The target is DNA polymerase III subunit chi from Gammaproteobacteria.

Target sequence: MTRIDFYILNSPSPEARLQYACRLAHKAWQQNRHVYLHCADEAEASQLDALLWSFRPDSFLPHALHSDQPNEAVVCGWGHDPSPHHDLLINLSNDTPDFFSRFNRLAEILVEHDPILVPARERFRFYRKRGYPLNTHQIRIAG

Starting minibinder sequence: NIKKKRKKEIEKYKKEAEKYGVDPDEVFQIIKEALKKSNLSWAEKFELFIELAKLFLKYVKKYKKKKKR

In silico complex, binder last:
């Protein structure tokens, strides 16, 4: 059963959310896990693809857009079939992707920004009502 | 494993660069921008990255030795 983690950042910044997504992907990859980042649209996926390159000066995290290399260790998609990925899903969209239960783990990242926070509360209630294992993590962002 | 070896090589470079007043993160950012659109594999990108960083430091050392003499 998919294990779901909510990471609650003490920041209002959507940018901080994307930065944290890169940090999660890097950590998972170092533990030999493959990561699928589910973005709201192609623009967000492209922004995230660029950020995965630059978020740490010394990082060479293998990543690609789904349209370029769908089987890379870290993949950014925006509605594609996530196969062959099944380790970690990072949801950056406002919806629950249909394929979320195919993954071992799902990460939700929240910031103090209503367009992200409000839909994410609905997803939290959905997961809880369905009985998924849920954990919440309070993340302090240095400001 | 290869991830651990790369981490050690980067840390070794950072220590050496700092001895000569080089900000390794700034060097890394410049080199990564040059490699960004290459058709190299991820392994090839890393190998070229580290070699270019070492080359830059080699020239900095050479230049500082000439000024000191």
């Amino acid at each position: 059963m998919t294990r779901i983690d909510f990471y609650i950042l003490n920041s209002p910044s959507p940018e901080a959310r994307l930065q944290y997504a890169c940090r999660l992907a890097h950590k998972a990859w170092q533990q030999n896990r493959h990561v699928y980042l589910h973005c709201a649209d192609e623009a967000e996926a492209s922004q995230l693809d660029a950020l995965l390159w630059s978020f740490r000066p010394d990082s060479f995290l293998p990543h690609a857009l789904h349209s370029d290399q769908p089987n890379e260790a870290v993949v950014c998609g925006w509605g594609h079939d996530p196969s062959p990925h099944h380790d970690l899903l990072i949801n950056l969209s406002n919806d629950t992707p249909d394929f979320f239960s195919r993954f071992n783990r799902l990460a939700e990242i929240l910031v103090e920004h209503d367009p992200i926070l409000v839909p994410a509360r609905e997803r939290f209630r959905f997961y809880r009502k369905r009985g998924y294992p849920l954990n919440t993590h309070q993340i302090r962002i240095a400001g | 494993n290869i991830k651990k070896k790369r981490k050690k090589e980067i840390e070794k470079y950072k220590k050496e660069a700092e001895k000569y007043g080089v900000d390794p993160d700034e060097v890394f950012q410049i080199i990564k921008e040059a490699l960004k659109k290459s058709n190299l594999s991820w392994a090839e990108k890393f190998e070229l990255f580290i070699e270019l960083a070492k080359l830059f430091l080699k020239y900095v050392k050479k230049y500082k030795k000439k000024k000191k003499r």

All structures and binding effects described here are computed, and would need experiments to confirm them.

The first variant carries p.Phe28Trp in the binder's second helix and is predicted to associate less readily than the starting design, which serves as the reference. Binder Phe28 rests against target Pro57 and Asp58, both in a loop, and tryptophan touches the same residues. The only other change removes a close approach between the like charges of binder Glu11 and target Asp58, so the contacts do not explain the setback. The larger ring may simply fit less comfortably, and Phe28 stays.

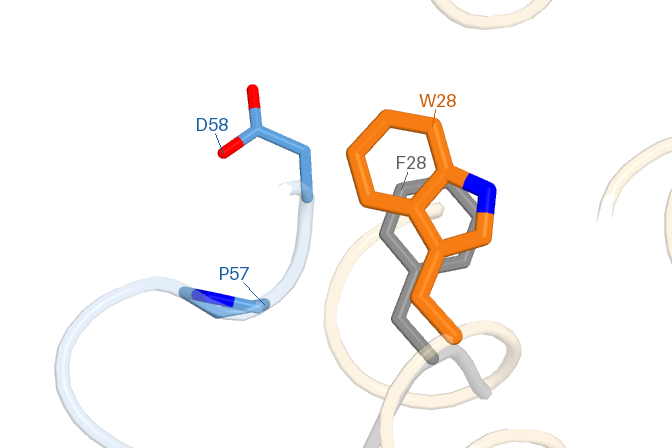
Binder p.Phe28Trp beside target Pro57 and Asp58, with the old side chain in gray, the new one in orange and target residues in blue. The close-ups each come from a single predicted structure, whose polar contacts are dashed; the text goes by what most predictions agree on, which may be fewer bonds.

The replacement p.Lys32Glu, also in the second helix, greatly weakens predicted binding. Binder Lys32 hydrogen-bonds to the backbone of target Trp53, Arg56 and Ser59 while lying against Trp53, Pro57 and Phe60. With glutamate, the binder has no reliable placement on the target. Backbone carbonyl oxygens welcome a positively charged donor, so a carboxylate probably both removes the bonds and adds repulsion.

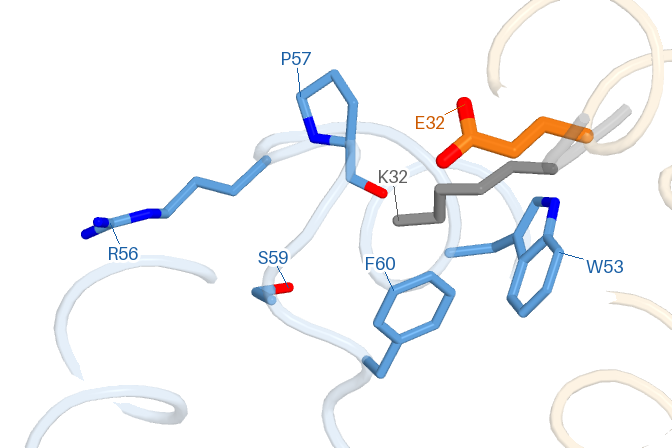
Binder p.Lys32Glu with target Trp53, Arg56, Pro57, Ser59 and Phe60.

Taken on its own, p.Ile10Asn in the first helix appears to disfavor binding in the model. Binder Ile10 touches target Asp58. Asparagine keeps that contact and adds a hydrogen bond to the same residue's backbone, while binder Glu11 no longer sits near its charge. An extra hydrogen bond need not be a net gain, because a polar group must give up water to form it, and this position may prefer a nonpolar side chain.

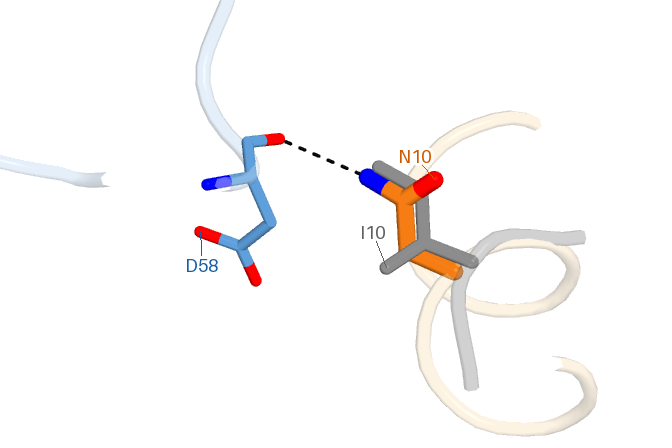
Binder p.Ile10Asn next to target Asp58.

For the binder carrying p.Glu33Met, computed association is on par with the reference. Position 33 lies in the second helix, but neither glutamate nor methionine makes a lasting contact with the target. Added hydrophobic surface seems to offer little without a partner, and the replacement is not kept.

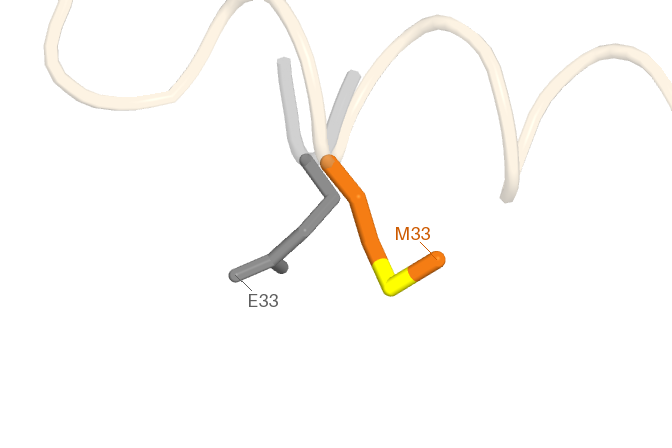
Binder p.Glu33Met, with no target residue near enough to draw.

The p.Lys32Asn replacement severely compromises predicted affinity. No dependable bound arrangement emerges to compare with lysine's grip on the target backbone. Asparagine can donate hydrogen bonds, but it is short and neutral, which suggests that polarity alone cannot stand in for lysine's reach and charge.

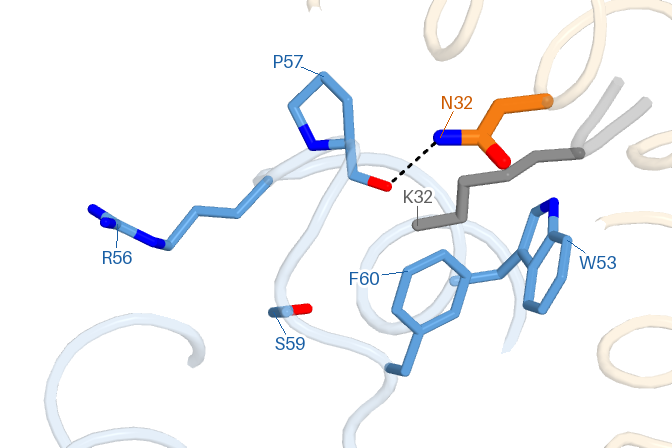
Binder p.Lys32Asn with target Trp53, Arg56, Pro57, Ser59 and Phe60.

With p.Ile10Glu, the binder is expected to associate less readily than the reference. The modelled complex is too uncertain for new contacts to be read. Since the original isoleucine lies against target Asp58, repulsion between carboxylates is a plausible cause, as is the loss of nonpolar character that the asparagine variant shares.

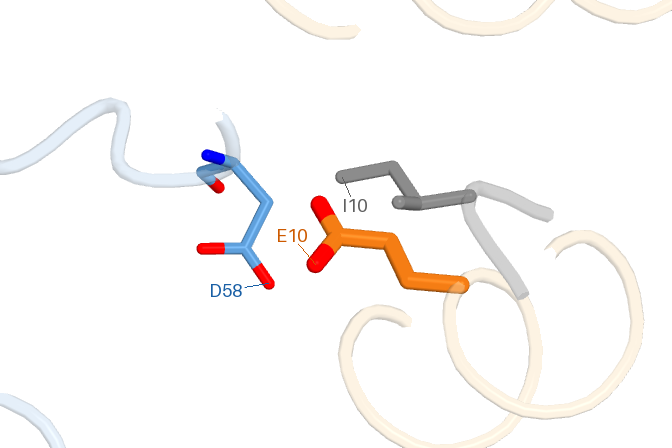
Binder p.Ile10Glu next to target Asp58.

Introducing p.Lys32Ile into the binder weakens modelled binding. Isoleucine still leans on target Trp53, Pro57 and Phe60, and binder Leu35 gains a contact with target Phe60. However, a hydrocarbon side chain cannot reproduce lysine's hydrogen bonds to the target backbone, and packing apparently does not make up for them.

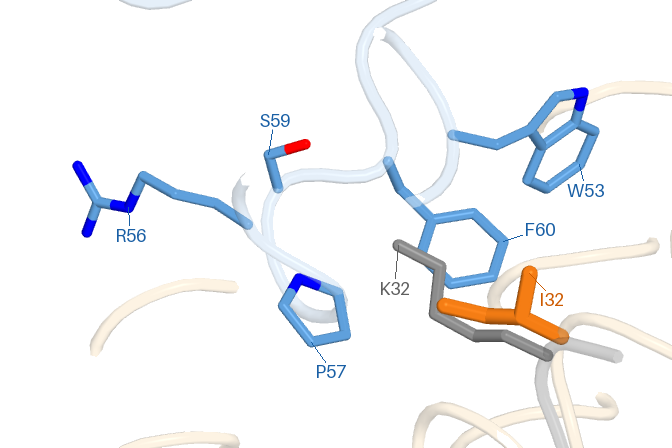
Binder p.Lys32Ile with target Trp53, Arg56, Pro57, Ser59 and Phe60.

By itself, p.Lys36Ala in the second helix is predicted to favor binding strongly. Binder Lys36 lies against target Trp53, whereas alanine only grazes it. Elsewhere, binder Gln29 gains a hydrogen bond to the backbone of target Ser54, and binder Ile10 shifts from target Asp58 to Phe60. Some changes look less helpful: binder Asp25 approaches the like charge of target Asp58, and binder Lys45 loses touch with target Phe60. Removing a long, charged side chain may let the helix settle into a better overall fit. This variant becomes the reference.

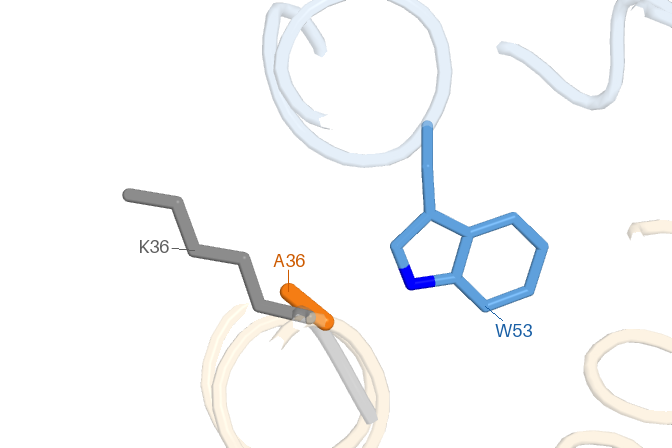
Binder p.Lys36Ala near target Trp53, with the old binder laid onto the new pose.

When p.Lys32Met is added, predicted association is heavily disfavored relative to the new reference. In that reference, binder Lys32 bonds to the backbone of target Pro57 as well as Trp53, Arg56 and Ser59, and its own backbone bonds to target Trp53. The methionine variant finds no convincing way to dock. Methionine resembles lysine in length and flexibility, so the missing ammonium group is the likely cause.

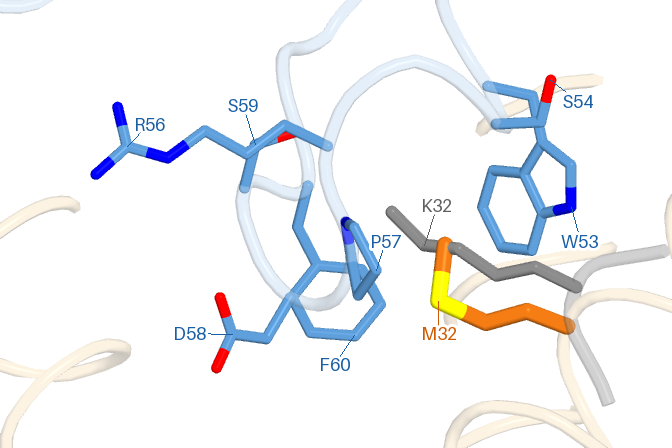
Binder p.Lys32Met with target Trp53, Ser54 and Arg56 through Phe60.

The p.Lys32Ile replacement, now made alongside Ala36, sharply compromises computed affinity. Isoleucine retains the bond from its own backbone to target Trp53 and touches Trp53, Ser54, Pro57 and Phe60, but lysine's bonds to the target backbone are gone. Binder Asp25 and Phe28 also leave target Pro57, and binder Gln29 loses its bond to target Ser54. The lysine thus seems to help hold its neighbors in place.

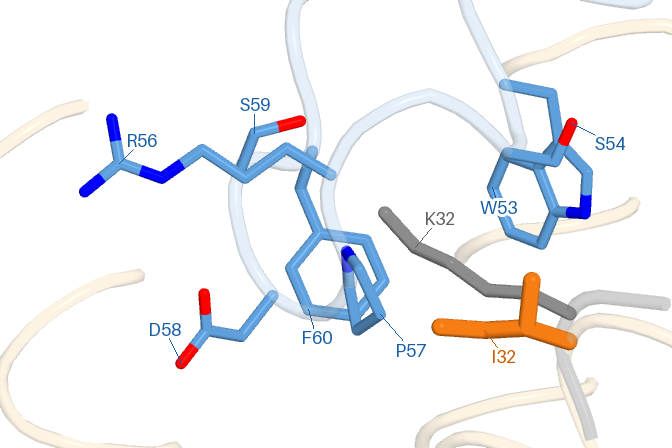
Binder p.Lys32Ile with target Trp53, Ser54 and Arg56 through Phe60.

The p.Lys45Arg variant, altered in the third helix, is modelled to associate about as readily as the reference. Both side chains are long and positive, and both rest on target Trp53. Arginine's additional donors find no new partner, and Lys45 is retained.

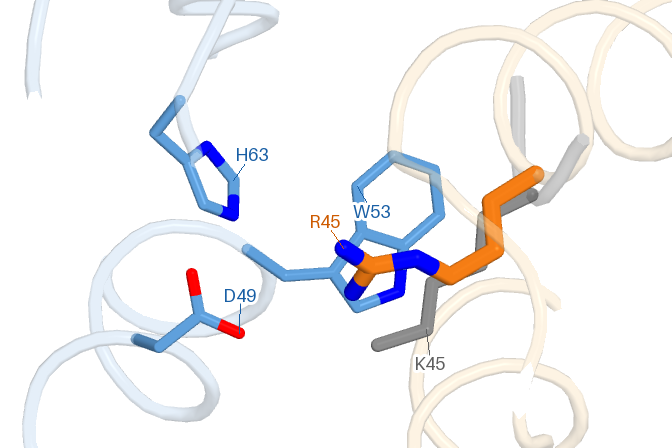
Binder p.Lys45Arg with target Asp49, Trp53 and His63.

Placing p.Lys32Phe in the binder weakens predicted binding drastically, leaving no trustworthy model of the complex. An aromatic ring might seem a natural partner for target Trp53 and Phe60. Yet it cannot supply lysine's hydrogen bonds, and its rigid bulk may be hard to accommodate against the loop.

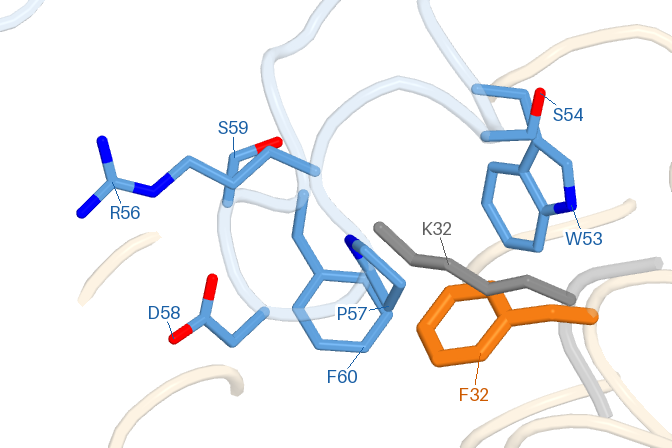
Binder p.Lys32Phe with target Trp53, Ser54 and Arg56 through Phe60.

Taken alone, p.Ala36Val appears to favor binding in the predictions. Where alanine only brushes target Trp53, valine sits against both Trp53 and Ala50 on a target helix. Considered with the earlier lysine, this suggests that the site suits a compact, nonpolar side chain large enough to reach the surface. Val36 is carried forward into the reference.

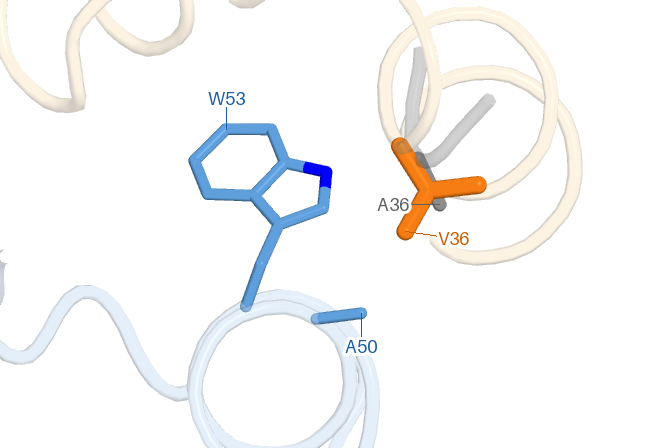
Binder p.Ala36Val beside target Ala50 and Trp53.

For the binder carrying p.Leu55Lys in the third helix, predicted association is on par with this reference. Neither leucine nor lysine stays in contact with the target, which probably explains why trading a nonpolar side chain for a charged one matters so little. The binder keeps Leu55.

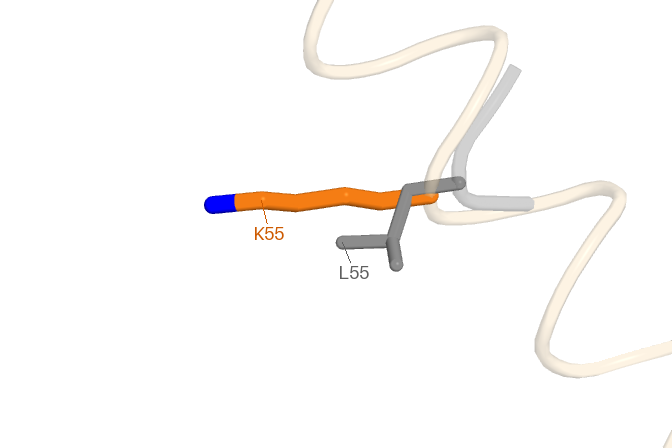
Binder p.Leu55Lys, with no target residue close enough to show.

The p.Lys32Ser replacement greatly reduces computed affinity. The binder's position becomes uncertain, so no new contacts can be assigned. Serine's small, neutral side chain probably cannot span the distance to the target backbone groups that lysine engages.

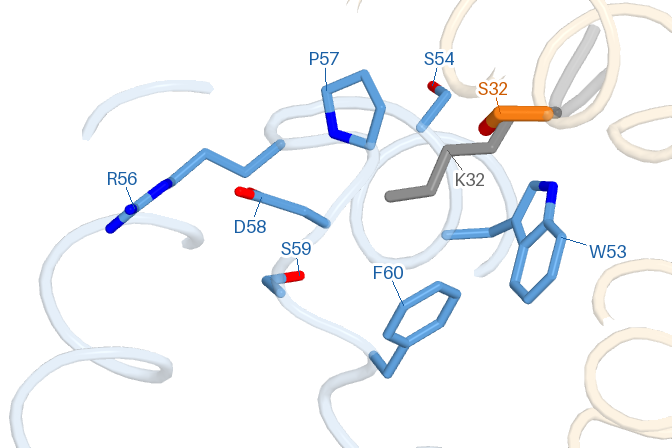
Binder p.Lys32Ser with target Trp53, Ser54 and Arg56 through Phe60.

The p.Phe28Tyr variant is expected to associate less readily than the reference. Binder Phe28 lies against target Pro57 and Asp58, whereas tyrosine keeps only the proline contact. Like tryptophan before it, tyrosine adds both bulk and a polar group, and either may sit poorly against this loop.

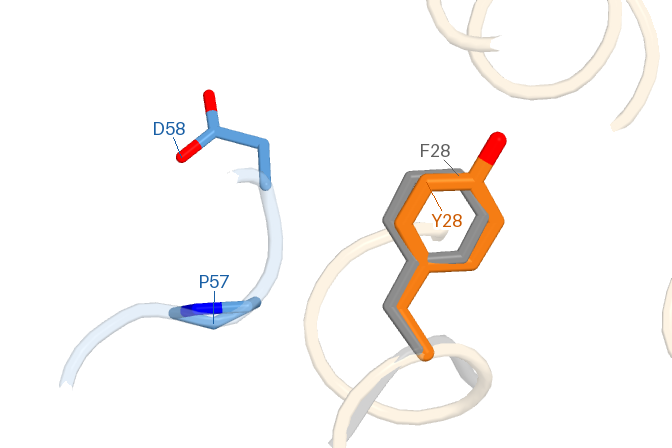
Binder p.Phe28Tyr beside target Pro57 and Asp58.

Introducing p.Lys32Arg into the binder weakens predicted binding. Arginine preserves the positive charge and the hydrogen bonds to the backbone of target Trp53, Pro57 and Ser59, but loses the one to Arg56 and rests on Ser59 instead of Phe60. Binder Phe49 also leaves target Phe60, while binder Arg6 and Lys7 come to touch it and binder Lys14 settles against target Asp58. The broad, flat guanidinium group seems to fit the loop less well than lysine's compact tip, and Lys32 stays.

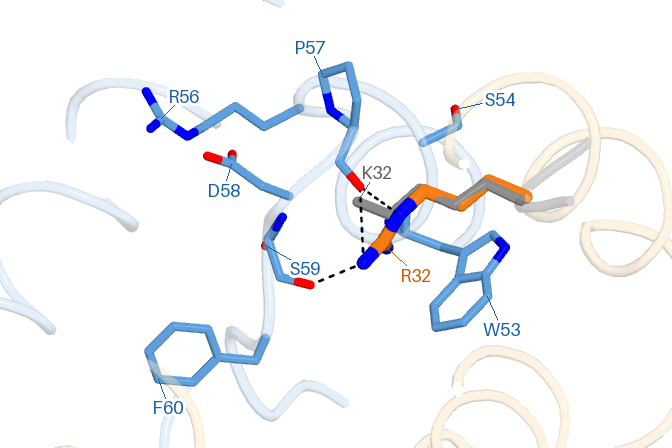
Binder p.Lys32Arg with target Trp53, Ser54 and Arg56 through Phe60.

The best design overall differs from the start only by p.Lys36Val, reached by way of alanine. It is predicted to bind far better than the starting design, and its interface is modelled with confidence.

Final minibinder sequence: NIKKKRKKEIEKYKKEAEKYGVDPDEVFQIIKEALVKSNLSWAEKFELFIELAKLFLKYVKKYKKKKKR

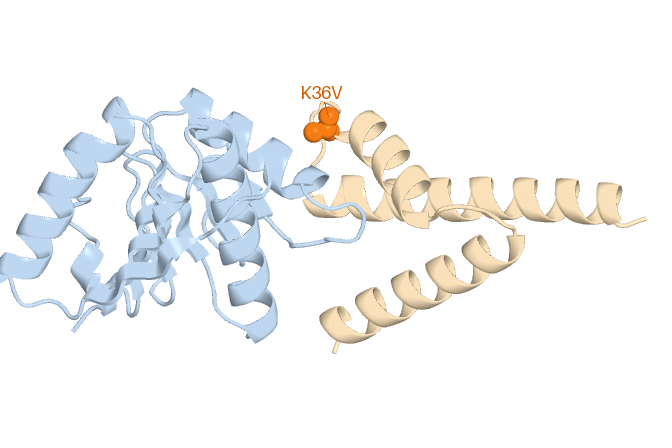
The whole final complex, with the target in pale blue, the binder in pale orange and the p.Lys36Val side chain as orange spheres.

The predictions favor a binder that covers target Trp53 and Phe60 and engages the backbone of the loop between them. The clearest requirement is lysine at binder position 32, whose positive tip reaches several backbone groups at once. Acidic, short polar and hydrophobic replacements all fare worse there, and so does arginine. Binder position 36 does best with a compact, nonpolar side chain against target Ala50 and Trp53, with valine ahead of alanine and both well ahead of lysine. Position 28 favors phenylalanine over tyrosine or tryptophan beside target Pro57, and position 10 favors isoleucine over asparagine or glutamate.

In the final model, binder Trp42, Phe46 and Phe49 also gather on target Phe60, binder Lys14 forms a salt bridge with target Asp58, and binder Lys3 bonds to target Trp29 and Asn32, although no variant tests these positions. Binder position 45 accepts lysine or arginine, and the replacements at 33 and 55, which lack lasting target contacts, change little. For predicted affinity, the things to avoid are losing the lysine at 32, enlarging the ring at 28, making 10 polar or acidic, and leaving a long, charged side chain at 36.